Fitting a minibinder to a Streptomyces MarR family regulator

A phenylalanine in a loop near the amino terminus marked the binding site on the target, a MarR family transcriptional regulator from Streptomyces. Its designed partner was a helical minibinder of 94 residues. All structures and effects on binding were computed rather than measured.

Target sequence: MDFRITAGEEQLLFVIVAHLDSGSAPTVEELSAEAGHDAHPDVASLRDKGWVLIDRQNTVIALSPMAVQAVRNLRFGQRVGA

Starting binder: SVYEIVDRLIKRVIEAYEENPGMTLEELMDEFDDLIDEAKEIAEEEPGLSVEDVVKMMKDEAKEKAEEAKEEGKDPSIRLLLGVLIAMFQEFLQ

Here is the predicted structure of the unmutated complex.
Amino acid sequence: MDFRITAGEEQLLFVIVAHLDSGSAPTVEELSAEAGHDAHPDVASLRDKGWVLIDRQNTVIALSPMAVQAVRNLRFGQRVGA
Amino acid sequence: SVYEIVDRLIKRVIEAYEENPGMTLEELMDEFDDLIDEAKEIAEEEPGLSVEDVVKMMKDEAKEKAEEAKEEGKDPSIRLLLGVLIAMFQEFLQ
Repeated sequence: MDFRITAGEEQLLFVIVAHLDSGSAPTVEELSAEAGHDAHPDVASLRDKGWVLIDRQNTVIALSPMAVQAVRNLRFGQRVGA
Repeated sequence: SVYEIVDRLIKRVIEAYEENPGMTLEELMDEFDDLIDEAKEIAEEEPGLSVEDVVKMMKDEAKEKAEEAKEEGKDPSIRLLLGVLIAMFQEFLQ
């Protein structure tokens, strides 16, 4: 796992976790549409850094268990309106 | 005070990352193991605090520093590092 994460990659991690928490594995096409730009480079970078697993159809099917918990822990500010 | 010690210990992990931005998960786990050793030492010297109490304080401090890093507009890498460290504390406390 590589911690050198860009702001765009971090934002994408939060979006991916929201999808997985809802029971839906997002495709990179869906992530791109939500982001308003091509997400393929960022998803590939997150895969190479050990944060996400993608399948042959460019579906983000998981984060590492540690990555899921890290993202969930960083959402604590949203709960209080910060 | 114990709060000042905990603040310094979490700051030390952040500083270790800043000196080694290529820090691996294994290296962060080594930092975590050192923090647990420090928690044991603190609990031995502070009546009324268990190791688990001190680890909870460390976890809360890591959360506070992650929020500070967000507010200061710092590199997301520090926030994500702290997020993983918090997860390690949570696993220890289970």

In the starting model, binder L28, L81 and V84 gathered around that phenylalanine, target F3, and the binder's fourth helix supplied most of the interface. Each round altered the parent sequence, meaning the best design so far.

Round 1 combined Y17D and L28I, and gave a large loss in predicted affinity. Binder Y17, in the first helix, had grazed target F3 and R4, while L28, in the second, had rested against F3. The variant could not be placed reliably on the target. A charge near the aromatic ring or the altered branching of isoleucine may have been responsible.

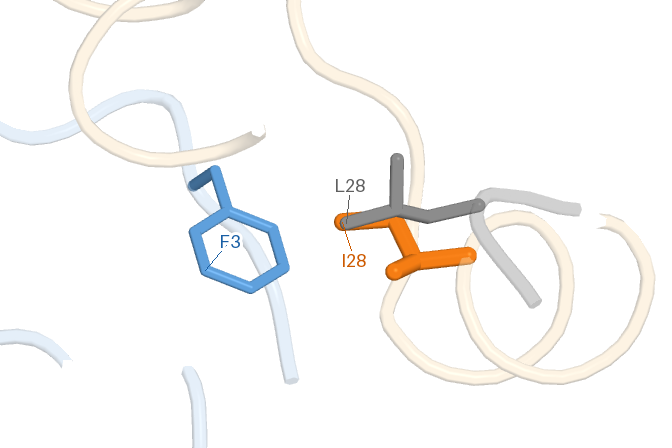
L28I beside target F3, with the old side chain gray, the new one orange and the target's residues blue. These views use one predicted model apiece and draw its polar contacts as dashes; the text follows the consensus of the predictions, so the two can differ.

Round 2 tried M57I and P76A, and modelled affinity was similar to the parent's. Binder position 57, in the third helix, made no lasting target contact with either side chain. In the fourth helix, P76 had touched target T6, A7 and E10, whereas alanine kept only E10. Binder P21 gained contact with target R4, but neither swap was retained.

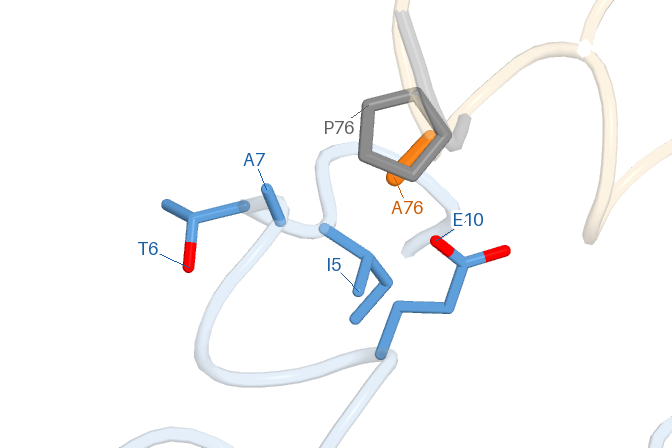
P76A beside target I5, T6, A7 and E10.

Round 3 assessed P21E with R79Y, and the variant was predicted to fall far short of the parent. Binder P21, in a loop, had brushed target R4, and R79 had formed a salt bridge with target E10. No dependable binding arrangement emerged. Tyrosine cannot replace arginine's charge, a plausible cause, although removing proline may also have loosened the loop.

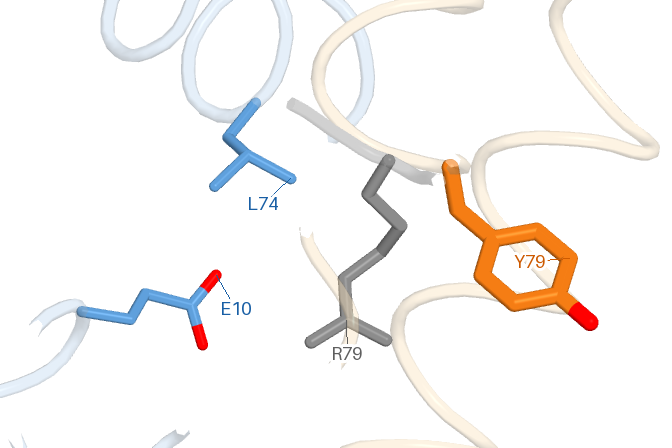
R79Y beside target E10 and L74.

Round 4 paired Y17F with P76A, and the prediction was, in a word, better. Binder F17 packed against target F3, which tyrosine had only grazed, and A76 again kept target E10. Binder P21 and V84 gained target R4 and A70 respectively, while binder E67 left target F76. Given round 2, closer aromatic packing seemed the likelier benefit, though Y17F was not tested alone. Both swaps entered the parent sequence.

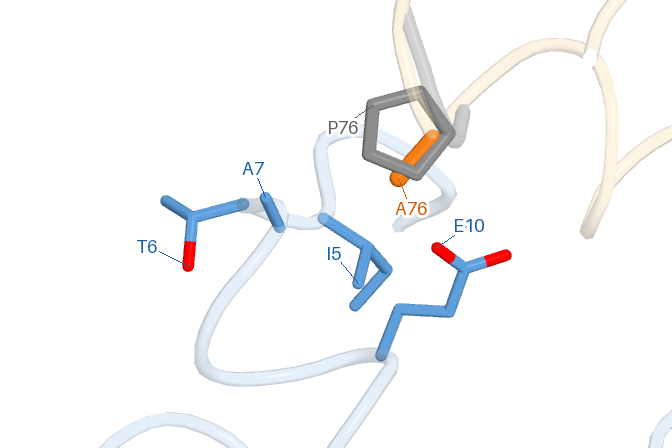
P76A beside target I5, T6, A7 and E10.

Round 5 introduced L80K and V84I, which were expected to compromise binding severely. Binder L80 had lain against target I5, E10, L13, W51 and L74, and V84 against F3, M66 and A70. The variant found no convincing fit. Burying lysine in mostly nonpolar surroundings was probably costly, and isoleucine may have added crowding.

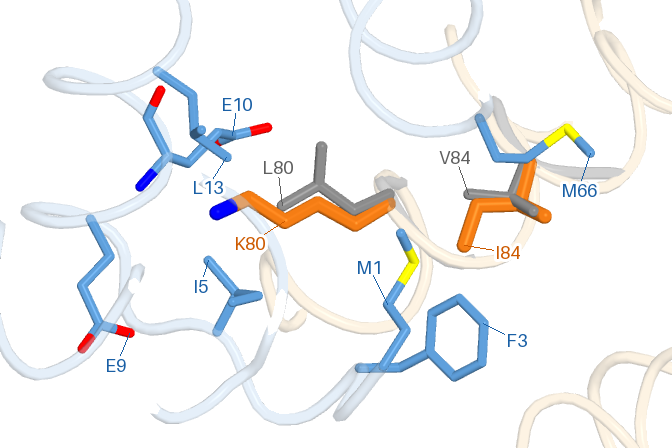
L80K and V84I laid onto the earlier design's pose, near target F3, I5, E10, L13 and M66.

Round 6 tested A87L and E91Q, with a large loss in computed affinity. Near the end of the fourth helix, binder A87 had sat against target Q69, and E91 had scarcely reached target M66. The resulting complex was too uncertain to show whether added bulk or lost charge mattered more.

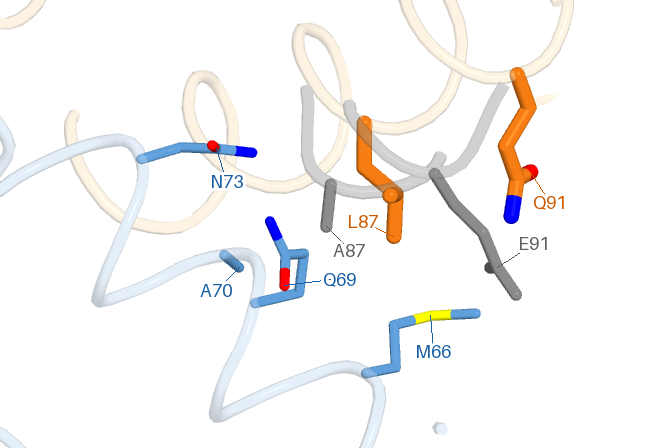
A87L and E91Q beside target M66, Q69, A70 and N73.

Round 7 made A87M and Q90Y, and predicted affinity was far lower than the parent's. The swaps enlarged the alanine facing target Q69 and replaced the glutamine that hydrogen bonded to target N73. Either could have spoiled the fit, and no reliable structure emerged to separate them.

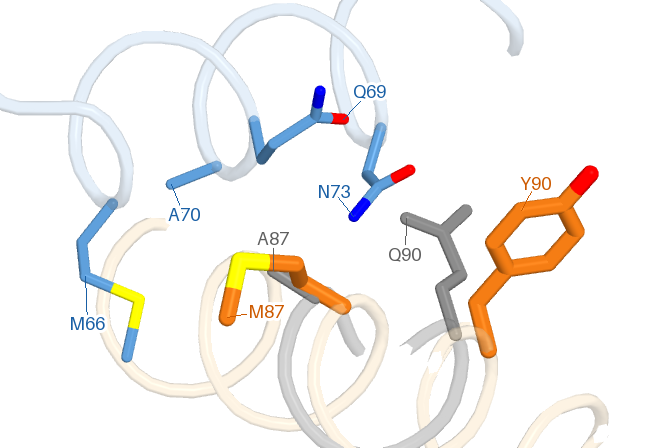
A87M and Q90Y beside target M66, Q69, A70 and N73.

Round 8 assessed F17Y and A76N, and the modelled binder greatly underperformed the parent. Binder Y17 still met target F3 and N76 still met target E10, although binder P21 lost target R4. These modest changes did not explain so large a decline.

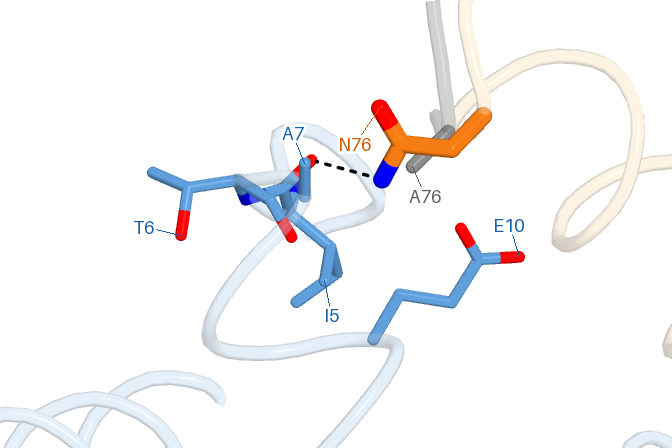
A76N beside target I5, T6, A7 and E10.

Round 9 made the single swap L80A, and the computed verdict was better. Alanine kept target I5 and W51 but gave up E10, L13 and L74. Meanwhile binder A76 reached target I5, binder R79 reached target L74, and binder P21 formed a backbone hydrogen bond to target R4, although binder V84 lost target A70. The smaller side chain may have let its neighbours settle closer. L80A joined the parent sequence.

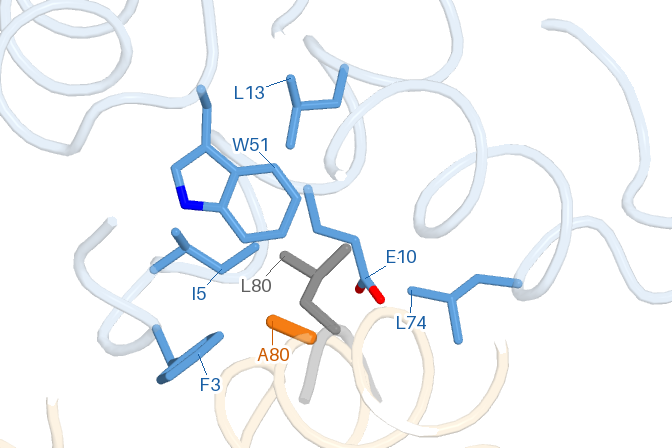
L80A among target F3, I5, E10, L13, W51 and L74.

Round 10 introduced M23E and A76G, which were expected to weaken binding greatly. Binder loop position 23 skimmed target M1 and F3 before and after, but G76 lost alanine's hold on target I5 and E10. Contacts shifted elsewhere, with binder L25, K59 and R79 gaining target F3, N73 and F76 respectively, and binder K70 losing target Q78. Glycine may have both removed useful packing and destabilized the helix, though the new charge could also have contributed.

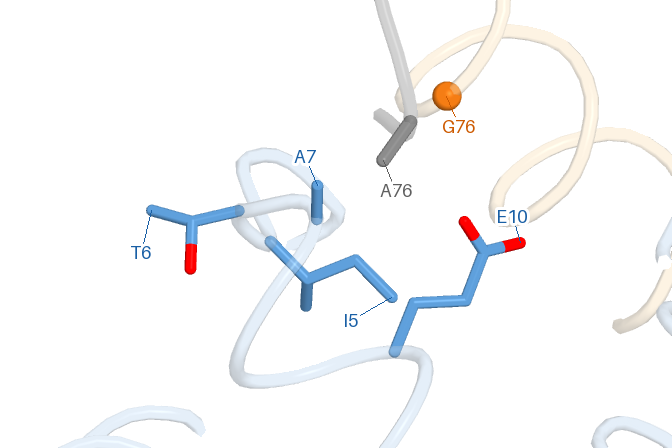
A76G beside target I5, T6, A7 and E10.

Round 11 combined M23Q and I86A, for a large loss in predicted affinity. Binder Q23 kept only a glancing contact with target F3, and A86 hardly reached target N73, where isoleucine had packed. The hydrogen bond from binder P21 to target R4 also disappeared. Position 86 may have needed its bulk, but its effect was not isolated.

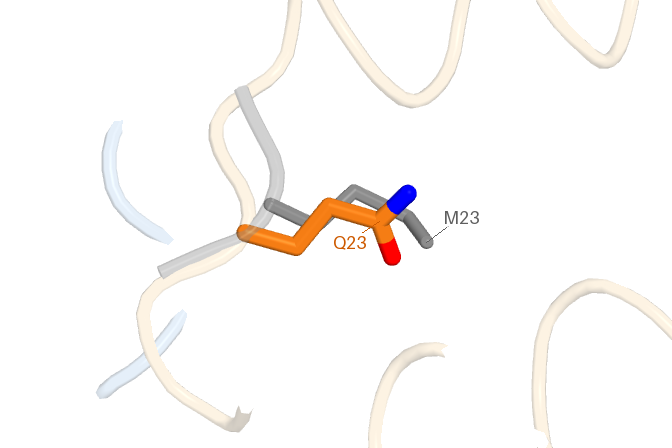
M23Q, with no target residue close enough to be drawn.

Round 12 tried S77K and M88F, and modelled affinity was much lower than the parent's. Binder S77 had hydrogen bonded to the backbone of target F3 and I5, and M88 had touched target M66. The variant had no trustworthy placement. Lysine was probably too long to reproduce serine's close bonds, and the rigid phenylalanine may also have interfered.

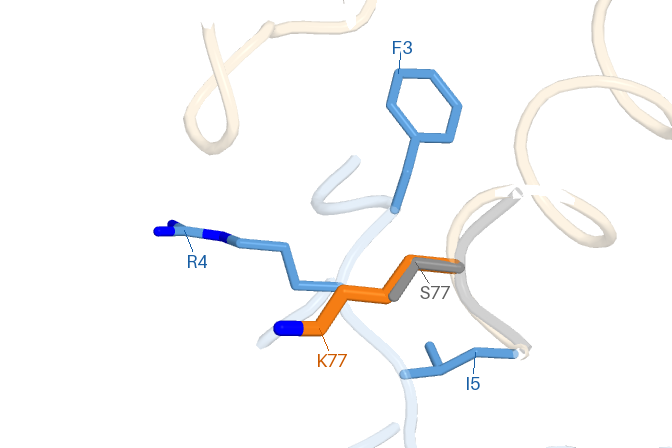
S77K laid onto the earlier design's pose, beside target F3, R4 and I5.

Round 13 assessed L28Y alone, and the binder was predicted to underperform the parent. Tyrosine, like leucine, packed against target F3, but the hydrogen bond between binder P21 and target R4 was lost. The larger ring may have nudged the target's loop aside.

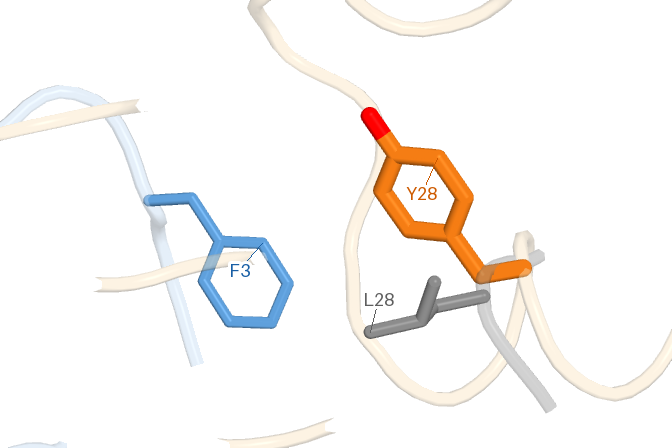
L28Y beside target F3.

Round 14 isolated A87L, and the prediction was, in short, far worse. Leucine kept target Q69 and added M66, which gained contact with binder L25 and lost it with binder M88. Together with rounds 6 and 7, this suggested that position 87 had little room for a large side chain.

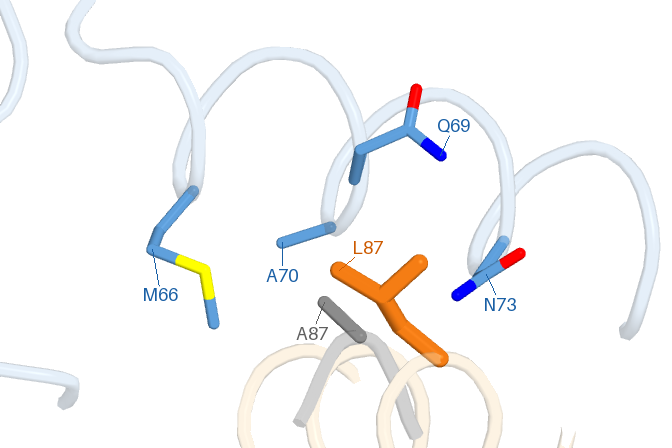
A87L beside target M66, Q69, A70 and N73.

Round 15 introduced A80D and M88A, which were expected to impair binding severely. Binder A80 had nestled against target I5 and W51, and M88 against M66. No credible complex was obtained. As in round 5, a charge at position 80 was the natural suspect, though again a second swap accompanied it.

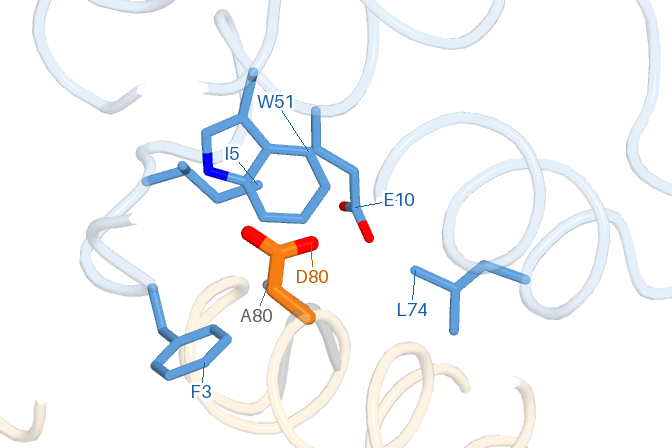
A80D laid onto the earlier design's pose, among target F3, I5, E10, W51 and L74.

Round 16 tested M29Q and E67K, with a gain in computed affinity. Neither binder position, in the second and third helices respectively, touched the target consistently before or after, and binder M88 lost target M66. The contacts did not explain the gain. Both swaps were carried forward.

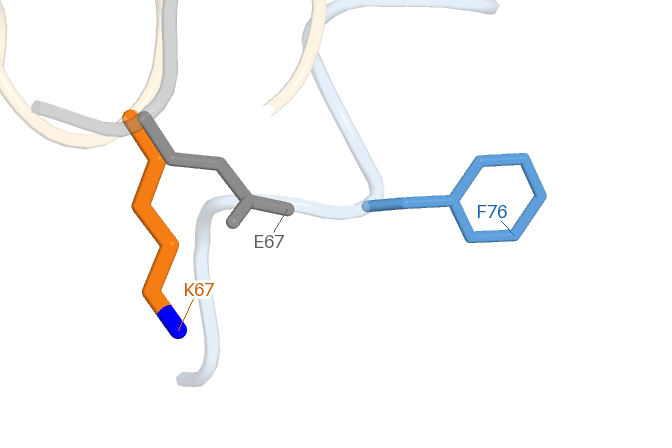
E67K near target F76.

The best design overall thus contained Y17F, M29Q, E67K, P76A and L80A. It was predicted to bind far better than the starting binder, through a confidently modelled interface.

Final binder: SVYEIVDRLIKRVIEAFEENPGMTLEELQDEFDDLIDEAKEIAEEEPGLSVEDVVKMMKDEAKEKAKEAKEEGKDASIRALLGVLIAMFQEFLQ

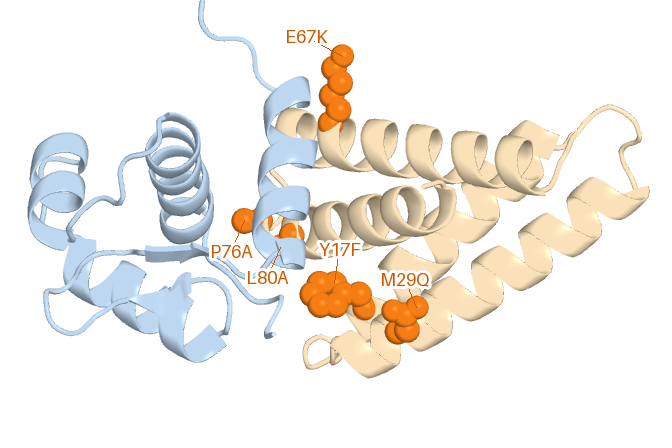
The final complex, with the target pale blue, the binder pale orange and the side chains that differ from the start as orange spheres.

The predictions favored a nonpolar cradle for target F3, built from binder F17, L28, L81 and V84, with binder P21 against target R4. Along the fourth helix, they favored keeping S77 for hydrogen bonds to the target's backbone, the positive R79 for target E10, the bulky I86 against target N73, and the amide of Q90 for target Q69 and N73. Alongside these, alanine suited binder positions 76, 80 and 87, where extra contacts from a larger residue did not mean better predicted binding. The clearest things to avoid were tyrosine at 28 and leucine at 87. Paired swaps also argued, less directly, against a charge at 17 or 80, glycine or asparagine at 76, and removal of the polar anchors at 77, 79 and 90.